Antibody Fv substitutions against a bacterial Ig-like domain

The target is a bacterial Ig-like domain-containing protein from Chloroflexota: MPTATVTPVPTATPTPEPTPTSTPRSVTFNLALDFEGIGDESVVRSDTVLLRGRTTPDAIVSVNGVIIPVQADGTFELTLALDPGPNLIEIVASDLDGNSVSSSLAIISIPEDSP

The starting Fv, with each chain numbered sequentially, is: VH: DVQLQESGPSLVKPSQTLSLTCSVTGDSIRNKPWSWIRKFPGNRLEYMGYVQNPENIDYNPSLKSRISITRDTSKNQYYLDLNSVTTEDTATYYCANGFFDYWGQGTLVTVSA VL: DIVLTQSPATLSVTPGNSVSLSCRASQSVSKSLHWYQQKSHESPRLLIKAASTLESGIPSRFSGSGSGTDFTLSINSVETEDFGMYFCQQNREGPYTFGGGTKLEIK

In silico complex, binder last:
Amino acid sequence: MPTATVTPVPTATPTPEPTPTSTPRSVTFNLALDFEGIGDESVVRSDTVLLRGRTTPDAIVSVNGVIIPVQADGTFELTLALDPGPNLIEIVASDLDGNSVSSSLAIISIPEDSP
Amino acid sequence: DVQLQESGPSLVKPSQTLSLTCSVTGDSIRNKPWSWIRKFPGNRLEYMGYVQNPENIDYNPSLKSRISITRDTSKNQYYLDLNSVTTEDTATYYCANGFFDYWGQGTLVTVSA
Amino acid sequence: DIVLTQSPATLSVTPGNSVSLSCRASQSVSKSLHWYQQKSHESPRLLIKAASTLESGIPSRFSGSGSGTDFTLSINSVETEDFGMYFCQQNREGPYTFGGGTKLEIK
Repeated sequence: MPTATVTPVPTATPTPEPTPTSTPRSVTFNLALDFEGIGDESVVRSDTVLLRGRTTPDAIVSVNGVIIPVQADGTFELTLALDPGPNLIEIVASDLDGNSVSSSLAIISIPEDSP
Repeated sequence: DVQLQESGPSLVKPSQTLSLTCSVTGDSIRNKPWSWIRKFPGNRLEYMGYVQNPENIDYNPSLKSRISITRDTSKNQYYLDLNSVTTEDTATYYCANGFFDYWGQGTLVTVSA
Repeated sequence: DIVLTQSPATLSVTPGNSVSLSCRASQSVSKSLHWYQQKSHESPRLLIKAASTLESGIPSRFSGSGSGTDFTLSINSVETEDFGMYFCQQNREGPYTFGGGTKLEIK
């Protein structure tokens, strides 16, 4: 008795298309940060600090090695939790063309009184 | 390149106010913490407090009723006022930055009648 | 207040030998523990920051270790310029505090 073999019809699997970031780069790749007037070597009287920043559109931003969301216009905002005492905050902005800029701050957190 | 220098009287009578000046060179005192620390006879060190700006000042709770730390950014100086002193306030007084990696040379203040 | 207890209070050593100085915190200070040297008639000098980071310009014979409550300053092959007072300091929690010190002396 012949055995019928059913060959599955191949289905074309769509290849996911990468979504390239194609914004032309200028000589003005940058990173601008705003810690609400808080600078390197300063004391913050809170257990958090608000980081606002702007970088070149399509840049990738990391804070202490963690990639964070960045808006299409290059703006970003993050509330950073601070450990009591000294904190080192390192921010890196980079693009796919190998350009990067970085900034770092060492700040001391003295949270306001906690009963 | 940052340097701190204490100045003020070496002798203060009990019940008076101890007033010291720290002169800072090589950096601006704006927007950074600047501290006072004292060393008692017997080598005990005590953090007294810091001033960064008028909204950001810290005092050791042990001194809070008697201490004032102020600044004058136009002179790049900050100050210690310790009220109602007793002989127990006899110490070498140091100014230092906020991370305590730069210190003045210290000034001995004796409280004695 | 966080109490820092240093031991021993006095440590006598012959130059060339190695020593370890202890600092014990009454509660965790994580890595926020710093070491200072103070010689007679001088101001304190930062040696080690954040428990184990050697300050620029400090000889490599100095090292620090520990986290939480137990910390050690080690001096490998003590030199004559190393004699003096050693203090630990915490800035994890206000008020910031210092240990009572260890005197390192010759012999």

Every structure and binding outcome here is computed, not measured.

1. The first step is heavy-chain D58H/F99W. D58, in CDR-H2, only grazes target R45, while F99, in CDR-H3, packs against target E41, A106 and I108. The pair is predicted to bind worse. The variant has no reliable pose, so its contacts are unknown. Tryptophan may be too bulky, or losing the acid near R45 may matter, but the two effects cannot be separated.

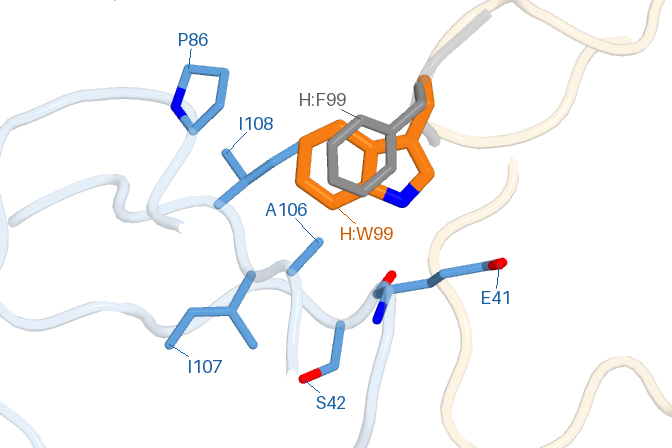
Heavy-chain F99W, with the old side chain in gray, the new one in orange and target residues, including E41, A106 and I108, in blue. Each close-up shows one of several predicted models, with close polar atoms joined by dashes; the text goes by what most predictions agree on, which may be fewer bonds.

2. Heavy-chain N56R changes a CDR-H2 asparagine that hydrogen-bonds to the backbone of target V43 and both bonds to and packs against target R45. Predicted affinity falls, and the model cannot place the variant with confidence. Arginine probably overshoots the short amide's partners, and it brings a positive charge close to R45.

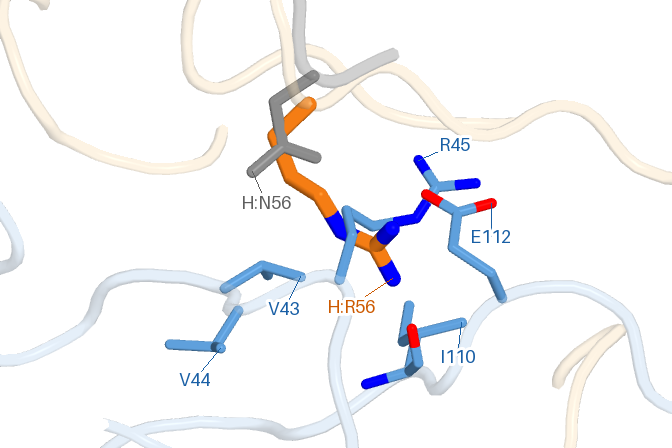
Heavy-chain N56R with target V43, V44 and R45.

3. Next door, heavy-chain I57V shortens a residue whose backbone hydrogen-bonds to target R45. The substitution is predicted to be harmless, but with no gain it is not kept. Valine makes the same bond, as one would expect of a main-chain contact.

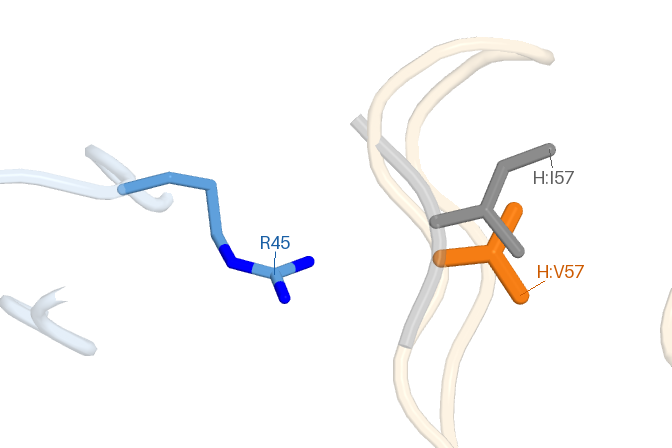
Heavy-chain I57V beside target R45.

4. Heavy-chain F99Y adds a hydroxyl to the ring lying against target E41, A106 and I108. This is predicted to be very harmful, and no dependable pose emerges. A106 and I108 offer a nonpolar surface, so the hydroxyl may crowd the site or be buried without a partner.

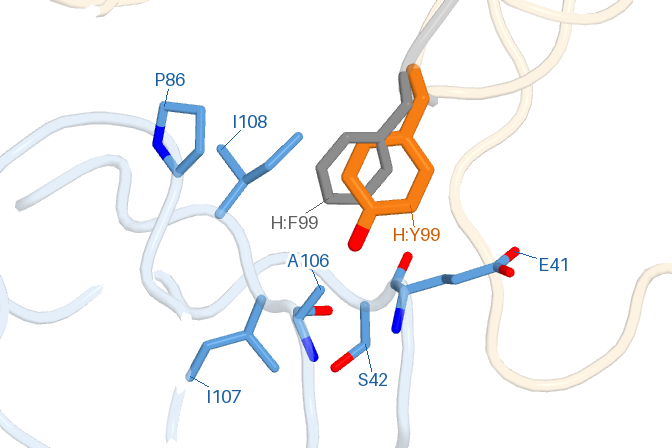
Heavy-chain F99Y with target E41, P86, A106, I107 and I108.

5. This step combines heavy-chain F99V with light-chain N91R, a CDR-L3 position where the asparagine rests on target P86. The variant is predicted to bind worse. Its placement is uncertain, and either substitution could be responsible: valine covers less of target A106 and I108 than phenylalanine can, and arginine puts a long, charged side chain beside a proline.

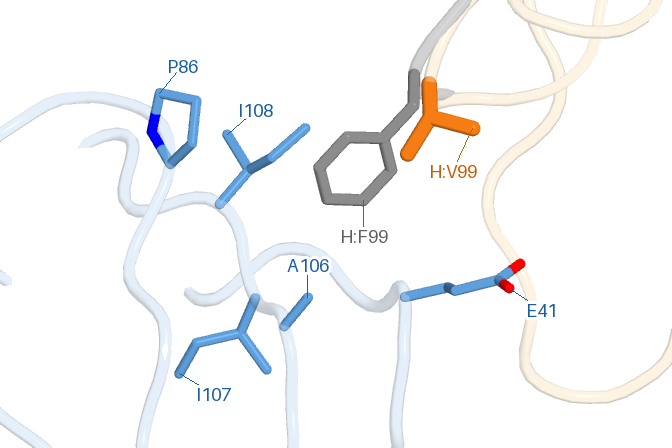
Heavy-chain F99V among target E41, A106 and I108.

6. Heavy-chain P33L replaces a CDR-H1 proline that sits against target S42 and V43. Predicted affinity falls sharply. There is no trustworthy pose to inspect, but a plausible reading is that the target loop comes too close here to leave room for leucine.

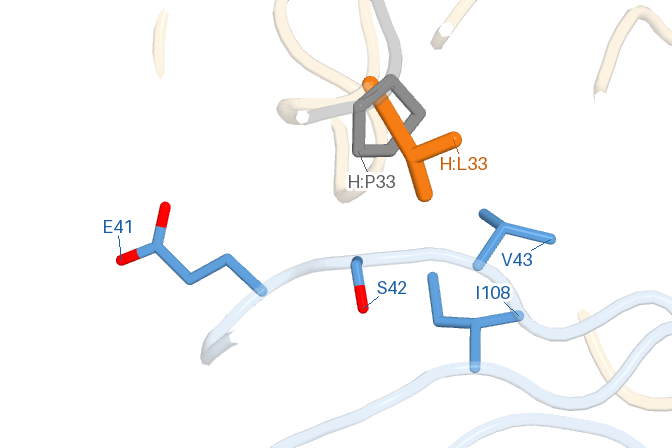
Heavy-chain P33L with target E41, S42, V43 and I108.

7. Heavy-chain F99L puts an aliphatic side chain in place of the ring that contacts target E41, A106 and I108. It is predicted to bind much worse, with no settled pose. Since leucine is also nonpolar, hydrophobicity alone seems insufficient. Taken with the tyrosine result, this suggests the site favors a flat ring without a polar tip.

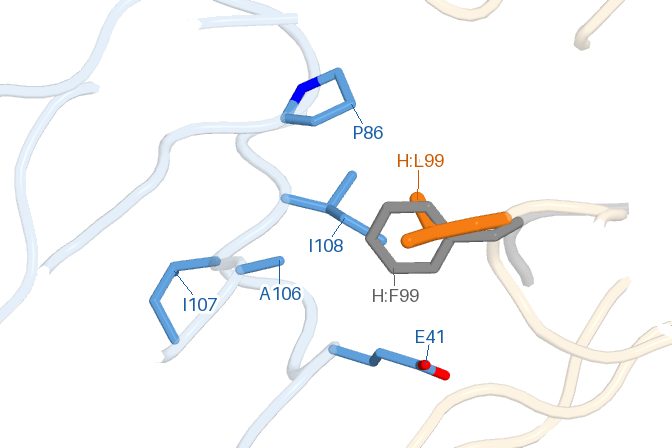
Heavy-chain F99L near target E41, A106 and I108.

8. Heavy-chain P33D comes together with light-chain R92S. The proline touches target S42 and V43, and the CDR-L3 arginine lies against target P84. The combination is predicted to be very harmful and leaves the binding geometry unresolved. Aspartate could be repelled by target E41, and serine may be too short to reach P84, though neither is tested alone.

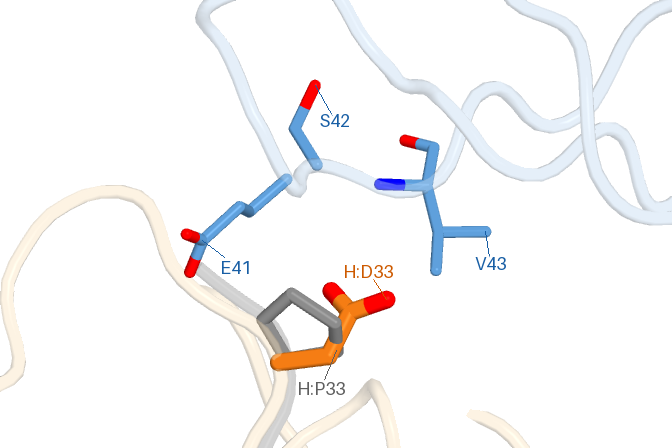
Heavy-chain P33D beside target E41, S42 and V43.

9. Here heavy-chain N56Q is paired with light-chain Y96W. N56 hydrogen-bonds to target V43 and R45, and Y96, in CDR-L3, packs against target I110. Predicted affinity falls, and the pose is too uncertain to read. Glutamine's extra carbon could push the amide out of register, which would agree with step 2, but the tryptophan's share is unknown.

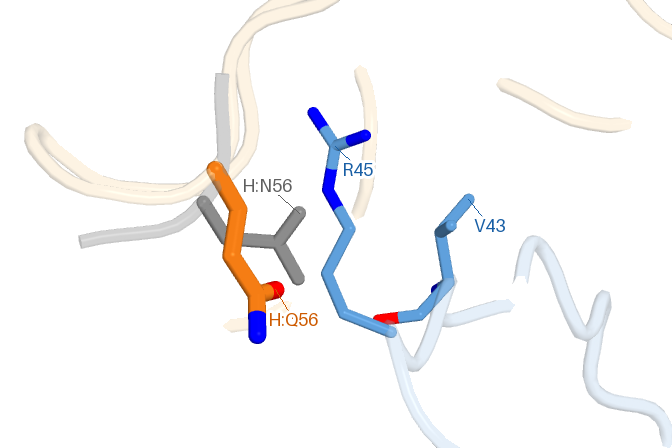
Heavy-chain N56Q with target V43 and R45.

10. Heavy-chain I57T puts a polar side chain on the residue whose backbone bonds to target R45. Predicted affinity is essentially unchanged, and the starting Fv remains the best design so far. The backbone bond survives, although heavy-chain N56 loses its own bond to R45. As with valine, the side chain at 57 seems to matter little.

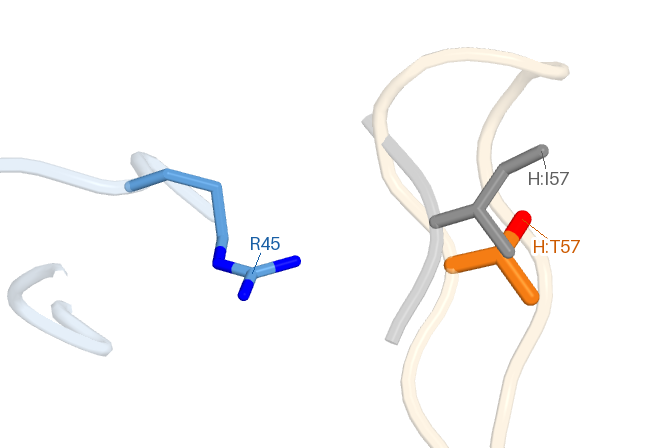
Heavy-chain I57T next to target R45.

11. Heavy-chain Q52L replaces a CDR-H2 glutamine that packs against target S42 and V43 and hydrogen-bonds to the V43 backbone. The variant is predicted to bind far worse, and its position on the target is unclear. Leucine cannot make that bond, so it would likely leave a polar backbone group covered but unpaired.

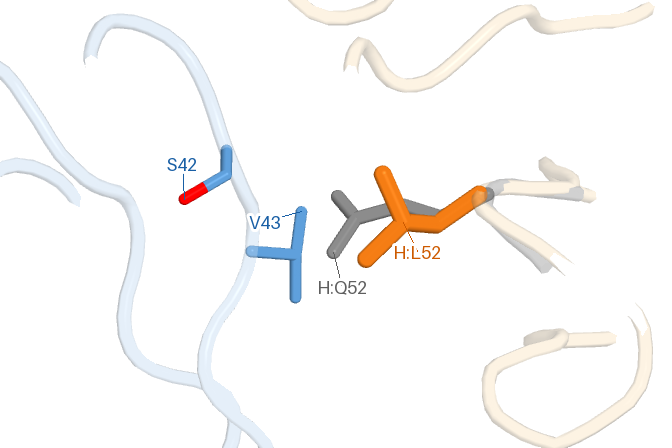
Heavy-chain Q52L with target S42 and V43.

12. Light-chain Y96I exchanges the ring touching target I110 for a branched aliphatic side chain. Predicted affinity falls steeply. No convincing pose results, but isoleucine probably lacks the reach and breadth that an aromatic residue offers this hydrophobic strand.

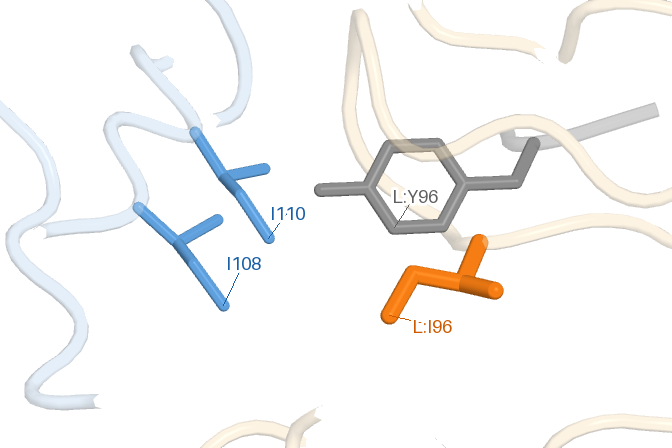
Light-chain Y96I near target I108 and I110.

13. Heavy-chain G98L adds a side chain in CDR-H3, where glycine makes only glancing contact with target I108. The substitution is predicted to be helpful, and this becomes the best design so far. Leucine now packs against I108, probably filling space over a nonpolar surface. That appears to outweigh two losses: the bond from heavy-chain N56 to target R45, and the packing of light-chain Y96 on target I110.

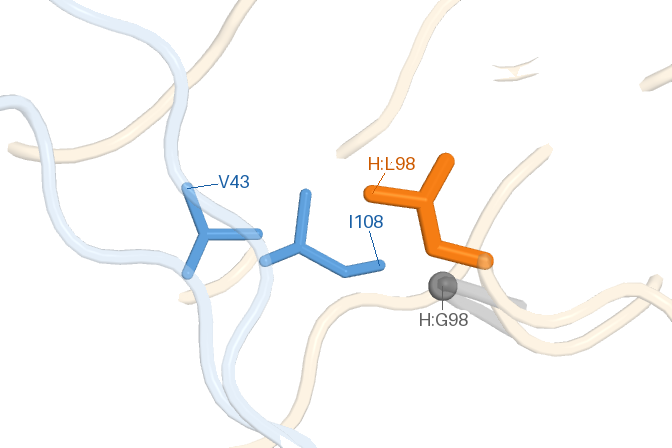
Heavy-chain G98L with target V43 and I108.

14. On the G98L design, heavy-chain Y50F is combined with light-chain Y96W. Y50, in CDR-H2, packs against target V43 and I110 and hydrogen-bonds to R45, while Y96 now only brushes target I108 and I110. Predicted affinity rises, and both substitutions are carried forward. F50 keeps the packing without the bond, and W96 settles against I108. Heavy-chain N56 regains its bond to R45, and heavy-chain L98 extends to target S42 and V43. Closer hydrophobic packing is a likely explanation, but neither substitution can take the credit alone.

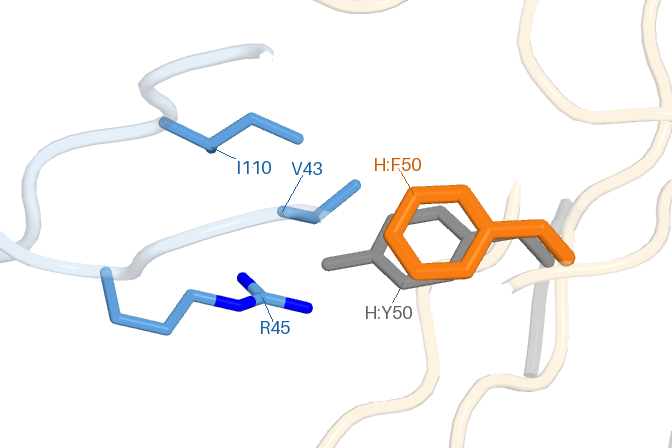
Heavy-chain Y50F with target V43, R45 and I110.

15. The next step is heavy-chain P33Q/F99Y. In the best design so far, P33 contacts target S42 and V43, and F99 contacts target E41, A106, I107 and I108. The pair is predicted to bind much worse. Q33 retains only V43, Y99 keeps I108 but trades its other partners for target M1 and P86, and heavy-chain L98 loses S42. The ring seems displaced, which fits step 4, although a longer side chain at 33 may also contribute.

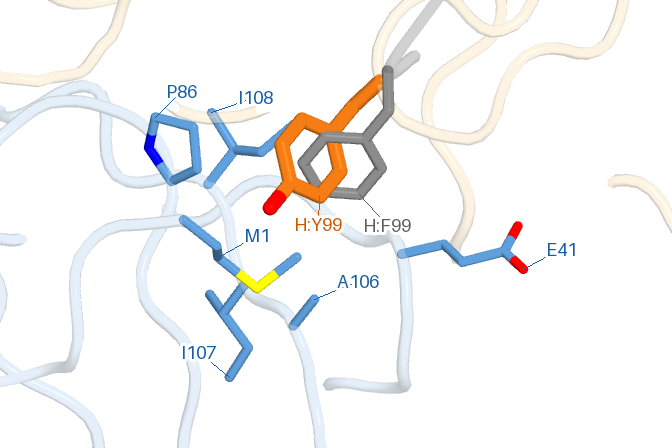
Heavy-chain F99Y with target M1, E41, P86, A106, I107 and I108.

16. Heavy-chain Q52I alters the glutamine that now rests on target S42 and still bonds to the V43 backbone. This is predicted to be strongly harmful, and the complex cannot be modelled with confidence. Isoleucine, like leucine in step 11, has no side-chain hydrogen-bonding group, which points to the amide as the important feature.

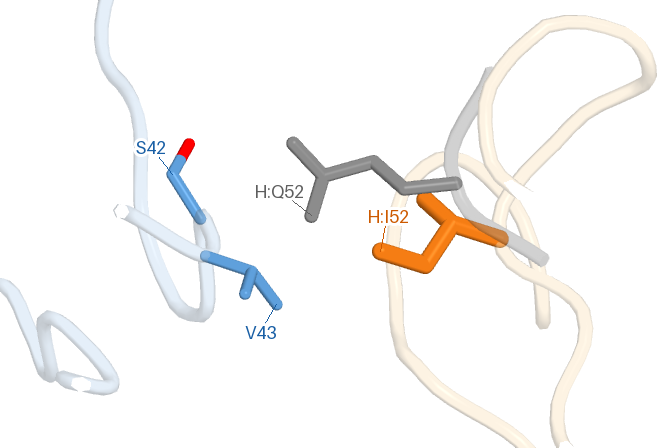
Heavy-chain Q52I beside target S42 and V43.

17. Light-chain R92F puts a ring in place of the arginine lying on target P84. Predicted affinity falls. Phenylalanine still packs against P84, so the contacts do not explain the loss. Arginine's charge might suit nearby target D83, but no salt bridge is seen.

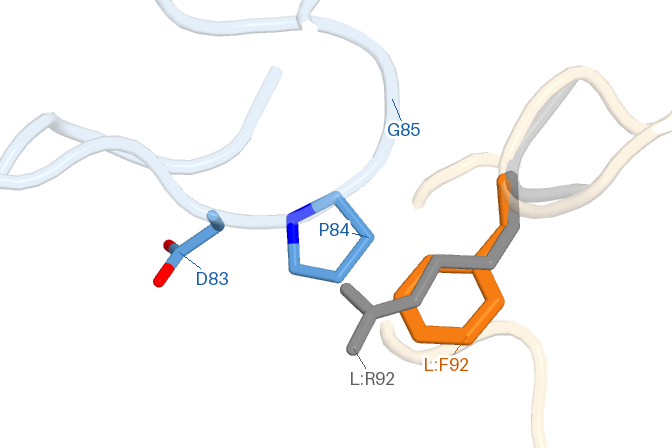
Light-chain R92F with target D83, P84 and G85.

18. Heavy-chain P33S replaces the proline against target S42 and V43 with a small polar residue. It is predicted to bind better and is kept. S33 gives up that packing and forms a backbone-to-backbone hydrogen bond with target E41. Heavy-chain K32 gains packing on E41 and heavy-chain F99 on target P86, while heavy-chain N56 stops packing against target R45. Removing proline frees a backbone NH, which may allow the new bond. Leucine, aspartate and glutamine free it too, so serine's small, uncharged side chain probably matters, though those three were tried in other sequence contexts.

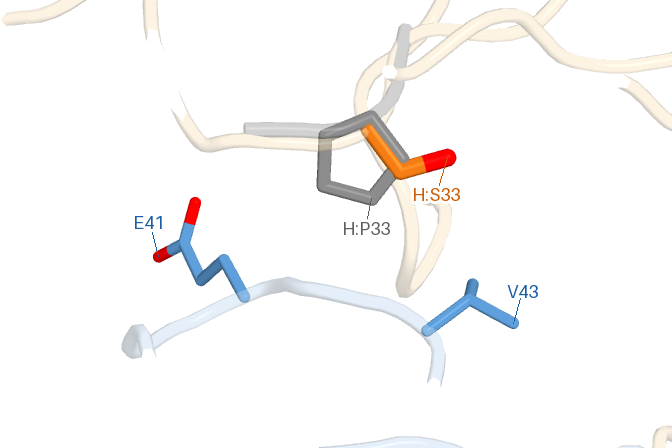
Heavy-chain P33S with target E41 and V43.

The best design overall carries heavy-chain P33S/Y50F/G98L and light-chain Y96W. It is predicted to bind far better than the starting Fv, with moderate confidence in the modelled interface.

Its sequence is: VH: DVQLQESGPSLVKPSQTLSLTCSVTGDSIRNKSWSWIRKFPGNRLEYMGFVQNPENIDYNPSLKSRISITRDTSKNQYYLDLNSVTTEDTATYYCANLFFDYWGQGTLVTVSA VL: DIVLTQSPATLSVTPGNSVSLSCRASQSVSKSLHWYQQKSHESPRLLIKAASTLESGIPSRFSGSGSGTDFTLSINSVETEDFGMYFCQQNREGPWTFGGGTKLEIK

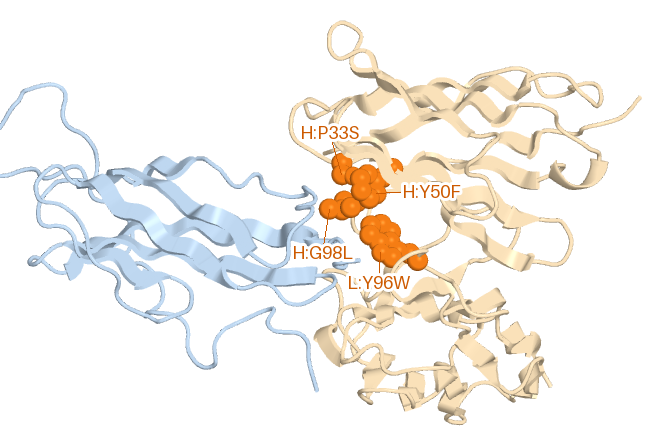
The whole final complex, with the target in pale blue, the binder in pale orange and the side chains that differ from the start as orange spheres.

For this target, the predictions favor broad nonpolar cover over the strand from A106 to I110 and the adjacent V43. Heavy-chain L98 and F99 and light-chain W96 converge on I108, while heavy-chain F50 covers V43 and I110. Leucine is preferred to glycine at heavy-chain 98, phenylalanine to everything tried at 99, and an aromatic ring to isoleucine at light-chain 96. The support for F50 and W96 applies to them as a pair.

Along the target loop from E41 to R45, the predictions favor well-placed polar groups. Heavy-chain K32 forms a salt bridge with E41, a small serine at 33 bonds to it through the backbone, and the amides of Q52 and N56 bond to the V43 backbone, with N56 also reaching R45. Heavy-chain 57 contributes through its backbone and tolerates valine or threonine. At the target's other loop, light-chain S32 and N91 rest on P86, and light-chain R92 on P84.

The changes the predictions discourage are larger or acidic residues at heavy-chain 33, aliphatic residues at 52, longer side chains at 56, replacing the phenylalanine at 99, and putting phenylalanine at light-chain 92 or isoleucine at light-chain 96.